# Side-Chain Changes in a Minibinder Against a DUF1905 Protein

The target is a DUF1905 domain-containing protein from Bacteroidota: MSSSITNKKAEFQAVLQPVDGRMIHHVILVPLDVCTLFRENKGAIRIMCSIKGLEEFPCALNPREDRYVIMASKQLIKKHKLLPGVPFIVHIRTDLNDGLEIPDELLEVMNQDDHFRSLFEALLPGQKRGYLYYIRSAKSVDTRIKRCLDMAYKMKAGLLYYQKPKE

The starting design is an 85-residue minibinder: MSPPRRNAQRALARLEEVARKAERGEATLGQVMAAVFPVDAAVSLSGSPEDAEARRRVLRKVEEVVADNFSHEQVLQFRDFLGLN

Structure prediction before any mutation:
Amino acid sequence: MSSSITNKKAEFQAVLQPVDGRMIHHVILVPLDVCTLFRENKGAIRIMCSIKGLEEFPCALNPREDRYVIMASKQLIKKHKLLPGVPFIVHIRTDLNDGLEIPDELLEVMNQDDHFRSLFEALLPGQKRGYLYYIRSAKSVDTRIKRCLDMAYKMKAGLLYYQKPKE
Amino acid sequence: MSPPRRNAQRALARLEEVARKAERGEATLGQVMAAVFPVDAAVSLSGSPEDAEARRRVLRKVEEVVADNFSHEQVLQFRDFLGLN
């Protein structure tokens, strides 16, 4: 069977790069040849990442200017014992599980509201994943429906956080 | 006090309470997200500079609590939810 998606993988050396950011204060800069290999038409690219040959974890290649970065939280740095200025090996591969499955409740609302569907479909993949996770985190059908309807109302009214000017 | 101002202050107070629970390991990321979600609309509708300033302060505390107390993947999921990635 022919696959339309090629499993991509790469290995590179990196050091932590400090950034002035919220919640994340370091990144791993992805070399340009690796960026070219993984680049798609969309925003963030889902990957499985391994650092120092340790267990893979899911994350993303996040676009920054002309390349990608991998966000490095303090928990990631602590777990892998990463030190400023000390190189480490990174392995990455395509994550075929992209986290974009639409829950039945959301699909129903989108099918009944073309304006909301259009707005939701225009989100970057990362933004979609954040809202899908929020909906899925509710255990009851009634709560998930309420979240979908509330989200649709607020998105159409321009009231969600991503719809505000950045500070 | 106007109804929009009261609603914004209630949403912020609830968010602060959930953040304290998360610091103690007593709240899930989903519960934090549920407390965050209504805040932007409530503060926007209040139209109050004081409520906007309170939102910034409270959300920065929530961000610190999440960054300090949840796994790497959960931190990234929360950033996605806030549109920070």
């Amino acid at each position: 069977m022919s696959s339309s998606i090629t499993n991509k993988k790469a290995e590179f050396q990196a050091v932590l790069q400090p950034v002035d950011g919220r919640m994340i204060h370091h990144v791993i800069l992805v070399p340009l040849d690796v960026c070219t290999l993984f680049r798609e038409n969309k925003g963030a690219i889902r990957i499985m990442c391994s650092i120092k040959g340790l267990e893979e974890f899911p994350c993303a290649l996040n676009p920054r200017e002309d390349r990608y970065v991998i966000m490095a939280s303090k928990q990631l740095i602590k777990k892998h014992k990463l030190l400023p200025g000390v190189p480490f090996i990174v392995h990455i591969r395509t994550d075929l599980n992209d986290g974009l499955e639409i829950p039945d409740e959301l699909l129903e609302v989108m099918n009944q509201d073309d304006h909301f569907r259009s707005l939701f479909e225009a989100l970057l993949p990362g933004q979609k994943r954040g809202y899908l996770y929020y909906i899925r985190s509710a255990k009851s059908v009634d709560t998930r429906i309420k979240r979908c309807l509330d989200m649709a109302y607020k998105m159409k009214a321009g009231l969600l956080y991503y719809q505000k000017p950045k500070e | 006090m106007s109804p929009p101002r009261r609603n914004a202050q209630r949403a912020l107070a609830r968010l602060e309470e959930v953040a304290r629970k998360a610091e103690r390991g007593e709240a899930t990321l989903g519960q934090v997200m549920a407390a965050v979600f209504p805040v932007d609309a409530a503060v926007s509708l209040s139209g109050s500079p004081e409520d906007a300033e309170a939102r910034r302060r409270v959300l920065r505390k929530v961000e610190e609590v999440v960054a300090d107390n949840f796994s790497h993947e959960q931190v990234l999921q929360f950033r996605d939810f806030l549109g920070l990635n």

The site has several neighbouring patches. Binder helix 2 lies against target Tyr133, Tyr134, Lys154 and the loop around Tyr161. Helix 3 meets the target loop bearing Arg22 and Met23. Helix 4 runs from target Phe57 and Ser73, past that same loop, to the helix containing Gly126 and Gly130.

All structures and effects on binding described here are computed, not measured. Each variant is made from the best design so far and compared with it.

## Helices 3 and 4 around the target's Arg22 loop

The first variant combines H72W and R79V, and it ranks far lower than the start. Originally, binder His72 rests against target Phe57 and Leu76 and hydrogen-bonds to Ser73, while binder Arg79 lies along target Met23 and Ile24 and bonds to the backbone of Arg22. Tryptophan may be too bulky and valine too short, but the variant has no reliable pose, and the two effects cannot be separated.

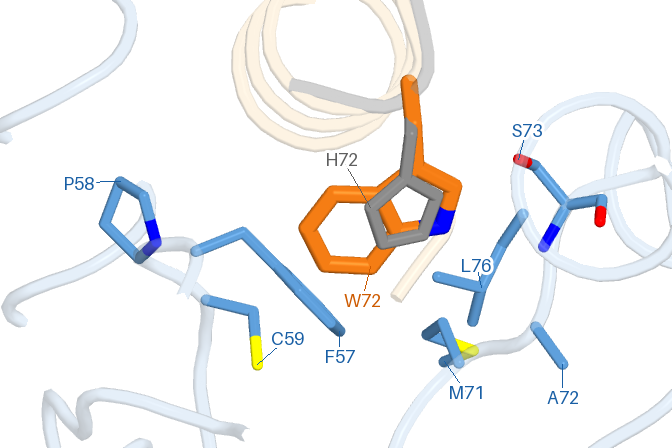
H72W, overlaid on the earlier pose near target Phe57, Ser73 and Leu76, with the old side chain in gray, the new one in orange and target residues in blue. In every panel, a dashed line is a polar contact in that particular model; the discussion ignores those that don't recur across predictions.

With R79K alone, computed binding goes down sharply. Lysine keeps the positive charge, yet the binder can no longer be placed with confidence. The position probably depends on arginine's reach and its guanidinium group, which can donate hydrogen bonds to a backbone carbonyl such as that of target Arg22.

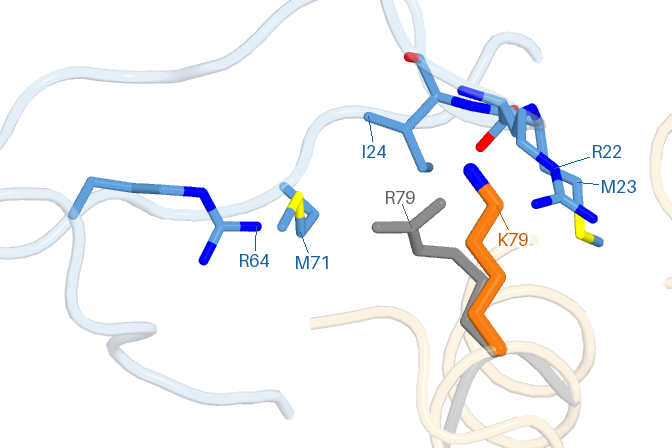
R79K, overlaid on the earlier pose beside target Arg22, Met23 and Ile24.

E63Q, in helix 3, is predicted to be very harmful. Binder Glu63 forms a salt bridge with target Arg22 and touches Met23, whereas the similarly sized but neutral glutamine holds no lasting contact. Binder Arg79 and Leu84 also lose their contacts with target Arg22, suggesting that the charge pair positions this loop for other residues.

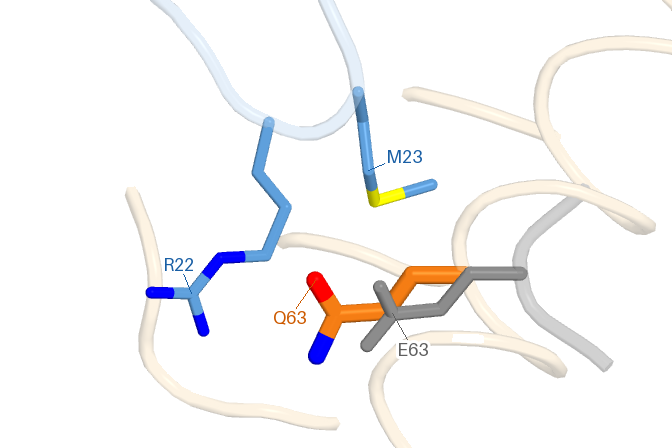
E63Q beside target Arg22 and Met23.

The F78L variant ranks higher and becomes the best design so far. Both side chains at this helix 4 position lie against target Met23. Elsewhere, binder Val75 gains contact with target Ile24, and binder Phe37 with target Asp150. The smaller hydrophobic residue may let this design settle a little differently.

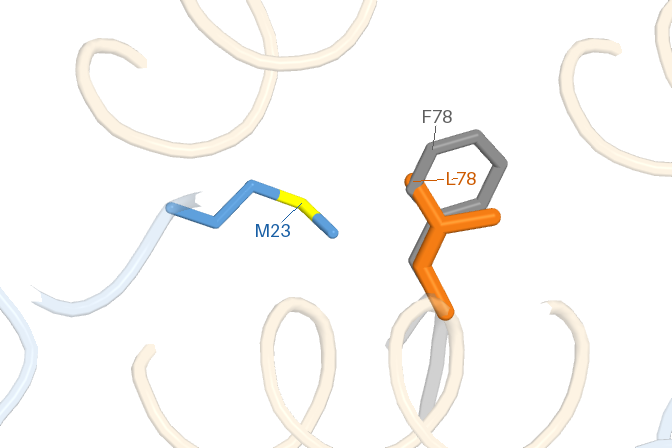
F78L beside target Met23.

S71D, in the loop before helix 4, brings computed binding down. Binder Ser71 has no stable partner, and aspartate only grazes target Gln75. At target Tyr161, binder Leu59 takes over from Arg55. These small differences do not explain the loss.

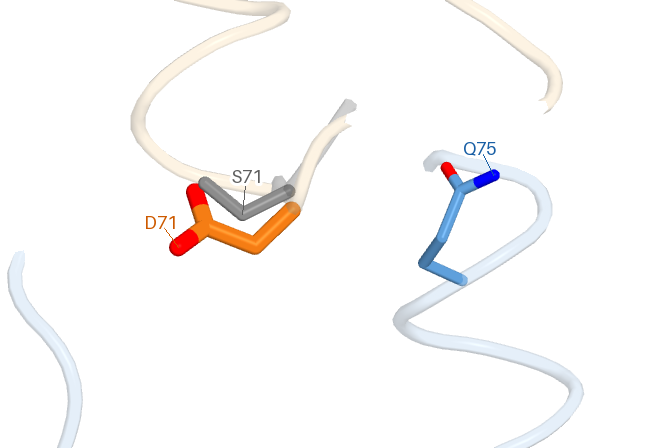
S71D near target Gln75.

## Helix 2 and the polar contacts of helices 3 and 4

Together, F37V and L82M rank far lower. Binder Phe37 spreads across target Tyr134, Asp150, Met151, Lys154 and Leu160. Valine retains only Tyr134 and Lys154, with a backbone hydrogen bond to the latter, and nearby binder Ala41 loses its packing. Binder Met82 meets target Tyr161 more fully than leucine did. A short, β-branched residue at 37 may leave the patch underfilled, although neither change is tested alone.

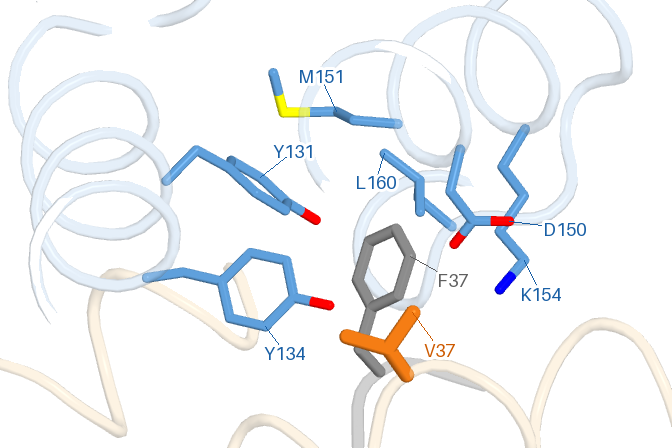
F37V among target Tyr134, Met151, Lys154 and Leu160.

Computed binding goes far down with E63P. No dependable pose emerges. Proline removes the charge that pairs with target Arg22, as glutamine did, and it may also distort helix 3 because it lacks a backbone amide hydrogen.

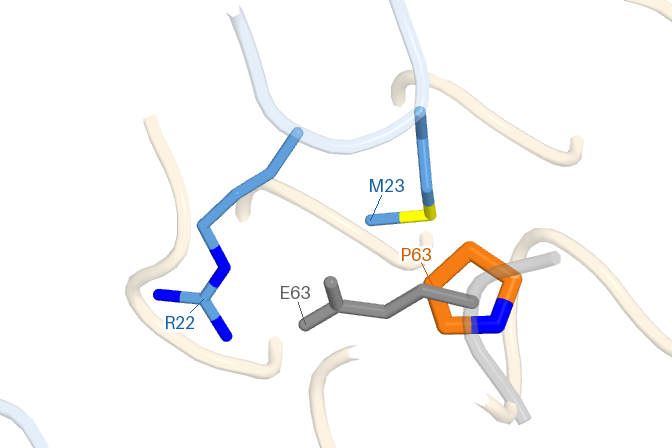
E63P, overlaid on the earlier pose beside target Arg22 and Met23.

D80S, in helix 4, is predicted to be strongly harmful. Binder Asp80 sits against target Gly126, which serine scarcely reaches, and binder Phe81 loses contact with target Gly130. Aspartate may suit this spot because a negative charge is often favorable near the start of a helix, and target Arg129 is close by.

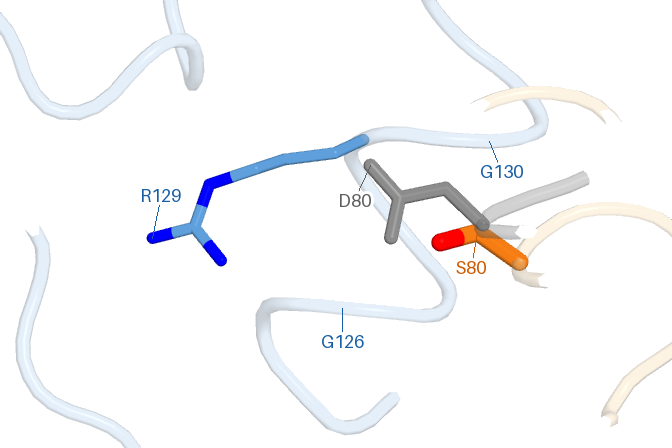
D80S near target Gly126, Arg129 and Gly130.

A variant carrying E63M and H72D ranks much lower. Binder Met63 cannot keep the salt bridge to target Arg22, and binder Asp72 touches target Met71 in place of histidine's partners. The binder shifts, and its Asp68 loses its links to target Lys74 and Gln75. Either change could be responsible, since each removes a polar interaction.

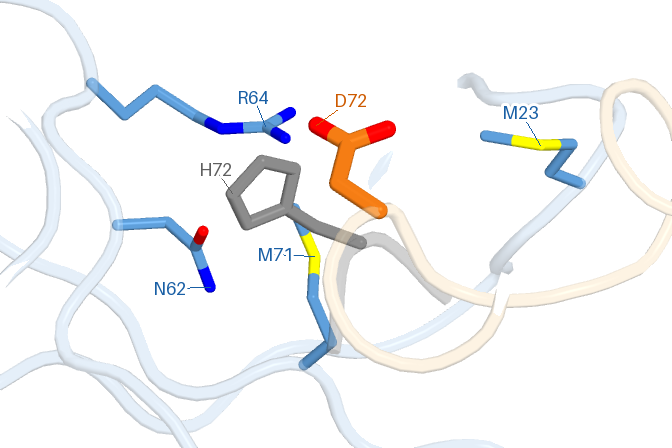
H72D near target Asn62, Arg64 and Met71, with the old binder overlaid on the new pose.

Pairing A34W with H72I sends computed binding steeply down. The resulting pose is uncertain, so only the old contacts offer clues. Binder Ala34 lightly touches target Tyr134 and Arg147, where tryptophan may not fit, and isoleucine at 72 cannot reproduce the side-chain hydrogen bond to target Ser73.

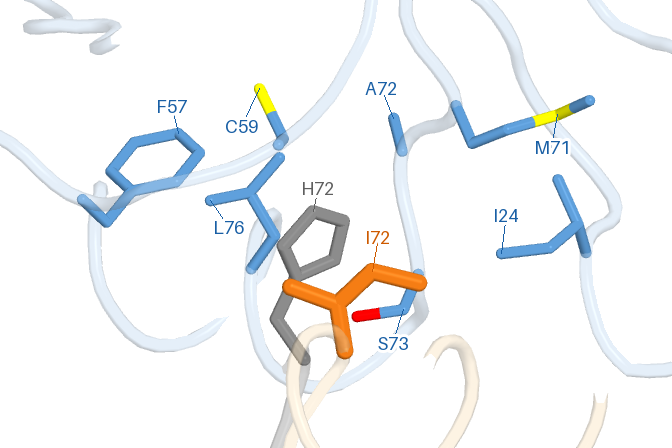
H72I, overlaid on the earlier pose near target Phe57, Ser73 and Leu76.

## Around target Tyr133 and Lys154

R60L with Q77A is predicted to be helpful, and both changes are carried forward. Binder Arg60, close to target Arg22 in the starting design, has no persistent contact by this stage, and leucine just brushes that residue. Binder Ala77 keeps glutamine's contact with target Tyr133. Meanwhile, binder Asp80 gains a salt bridge to target Arg129 and binder Arg79 reaches target Met71, though some packing is lost elsewhere. Reduced charge repulsion or alanine's small size and helical preference could contribute, but neither change is isolated.

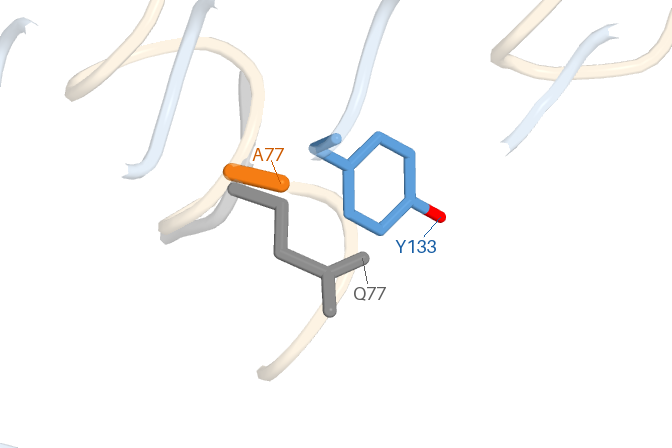
Q77A beside target Tyr133.

S71Q with A77Y ranks far lower. Binder Gln71 hydrogen-bonds to the backbone of target Met71 and Ser73, and binder Tyr77 reaches target Pro58 and Arg129 as well as Tyr133. However, the binder moves, and its Glu63 parts from target Arg22 and Met23. The new contacts apparently fail to compensate for the ones displaced.

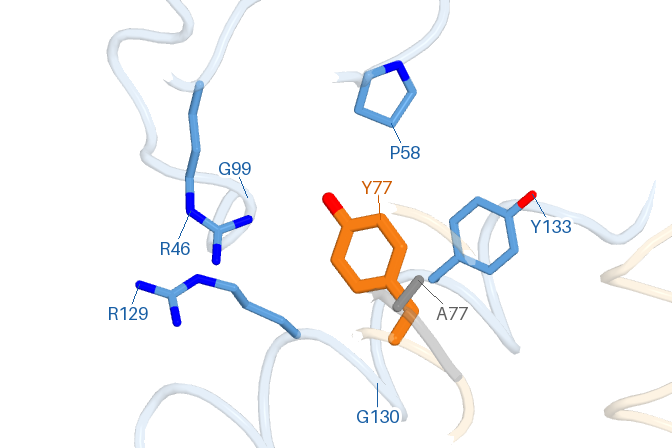
A77Y near target Pro58, Arg129 and Tyr133, with the old binder overlaid on the new pose.

When P38D is combined with L78F, computed binding goes up, making this the best design so far. Binder Pro38 hardly meets target Lys154, whereas aspartate forms a salt bridge with it, despite the nearby negative charge of target Asp150. Binder Phe78, now restored, still rests on target Met23. New hydrogen bonds join binder Ser44 to target Lys164 and binder Glu64 to the backbone of target Met23. Since leucine was preferred at 78 earlier, P38D is the likelier source of the gain, perhaps also by removing a proline from helix 2, but it is not tested alone.

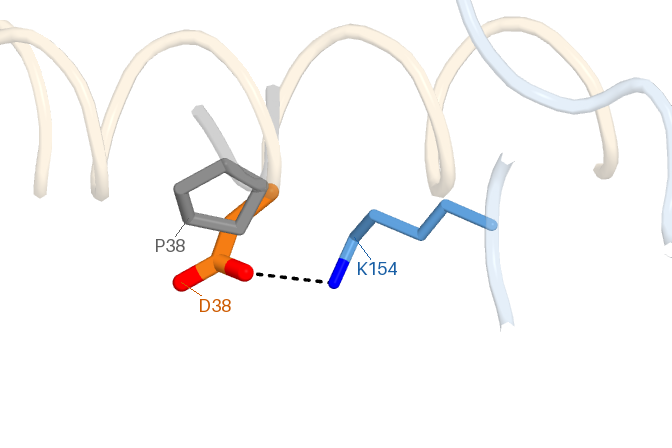
P38D beside target Lys154.

## The aromatic contacts and the binder's tail

The combination of G30N and F81H is predicted to be highly harmful. Binder Asn30 adds hydrogen bonds to target Ser137 and Arg147, which glycine only skimmed. Binder Phe81, however, had covered target Gly130, Tyr131 and Tyr134, and histidine makes only glancing contact there. A helical glycine leaves a flat surface suited to a nonpolar ring, so losing phenylalanine is a plausible cause, though crowding at 30 may also matter.

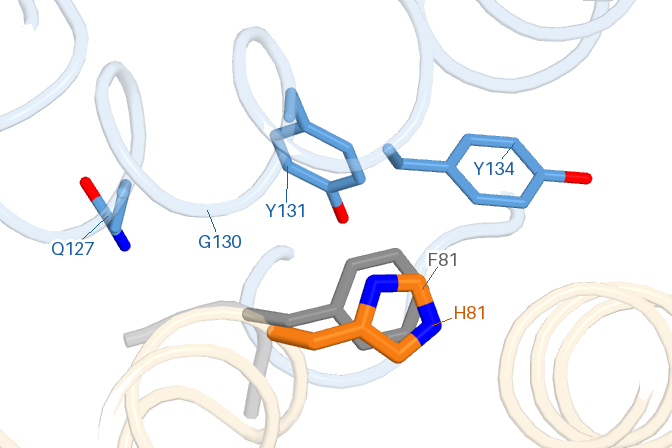
F81H near target Gln127, Gly130, Tyr131 and Tyr134.

With H72Y and N85Y, the design ranks lower. Binder Tyr72 leaves histidine's site for target Asn62 and Met71, while the binder's terminal Tyr85 finds target Leu124. The pose shifts, breaking the bridge between binder Glu63 and target Arg22. Every replacement of binder His72 has fared poorly, although always alongside another change.

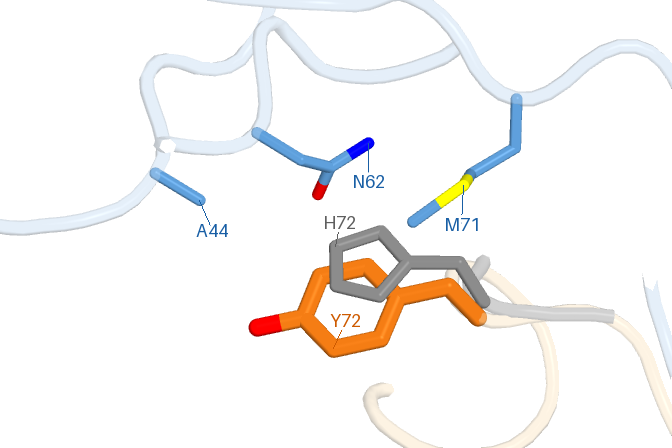
H72Y near target Ala44, Asn62 and Met71, with the old binder overlaid on the new pose.

G83H and N85L, both in the tail, take computed binding far down. Binder His83 loses glycine's faint contact with target Gln127, and binder Leu85 only grazes target Tyr161 and Tyr162. Hydrogen bonds disappear elsewhere, including the backbone bond between binder Asp80 and target Gln127. Glycine may allow a turn at the end of helix 4, but the direct contacts explain little.

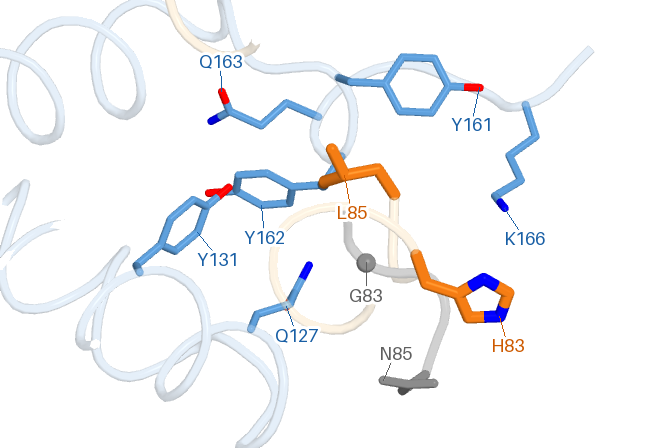
N85L and G83H near target Gln127, Tyr161 and Tyr162, with the old binder overlaid on the new pose.

F37L is predicted to be harmless, ranking about the same, and is not carried forward. Leucine keeps target Tyr134 and Leu160 but gives up Tyr131, Met151 and Lys154, and binder Asp80 loses its polar links to target Gln127 and Arg129. The contacts do not show why these losses cost so little. An aromatic ring seems dispensable at 37, provided the side chain is hydrophobic and reasonably large.

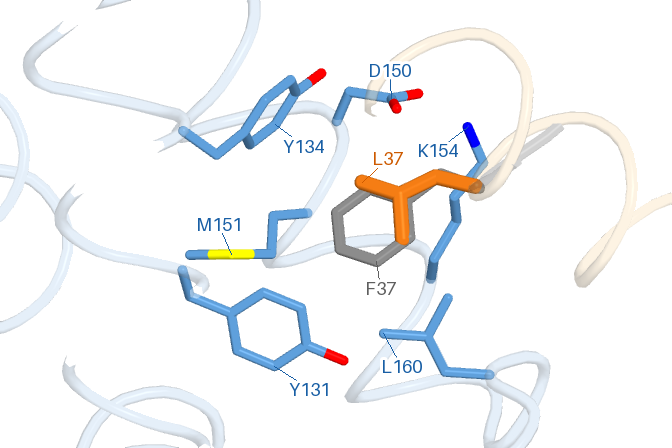
F37L among target Tyr131, Tyr134, Met151, Lys154 and Leu160.

## The whole interface

The best design overall carries P38D, R60L and Q77A. It ranks far higher than the start, and its interface is predicted with confidence.

Its sequence is: MSPPRRNAQRALARLEEVARKAERGEATLGQVMAAVFDVDAAVSLSGSPEDAEARRRVLLKVEEVVADNFSHEQVLAFRDFLGLN

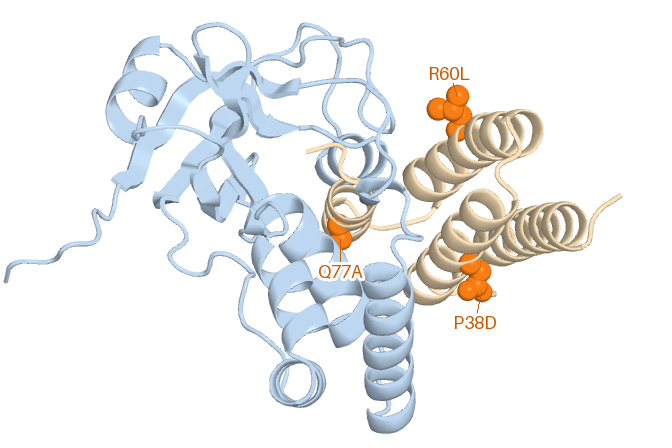
The final complex, with the target in pale blue, the binder in pale orange and the side chains that differ from the start as orange spheres.

At the target's Arg22 loop, the predictions favor glutamate at binder position 63 for the salt bridge, arginine at 79 for the backbone hydrogen bond, and leucine or phenylalanine at 78 against target Met23. Further along the interface they favor aspartate at 80, near target Gly126 and Arg129, and phenylalanine or leucine at 37, against target Tyr134 and Leu160.

On the less direct evidence of paired changes, they also favor binder His72 beside target Ser73, binder Phe81 over target Gly130 and binder Asp38 opposite target Lys154, along with an uncharged residue at binder position 60, a small one at 77 and glycine at 83.

The predictions argue against even conservative swaps at binder positions 63 and 79, against serine at 80 or aspartate at 71, and against larger side chains whose new contacts come with a shift away from target Arg22.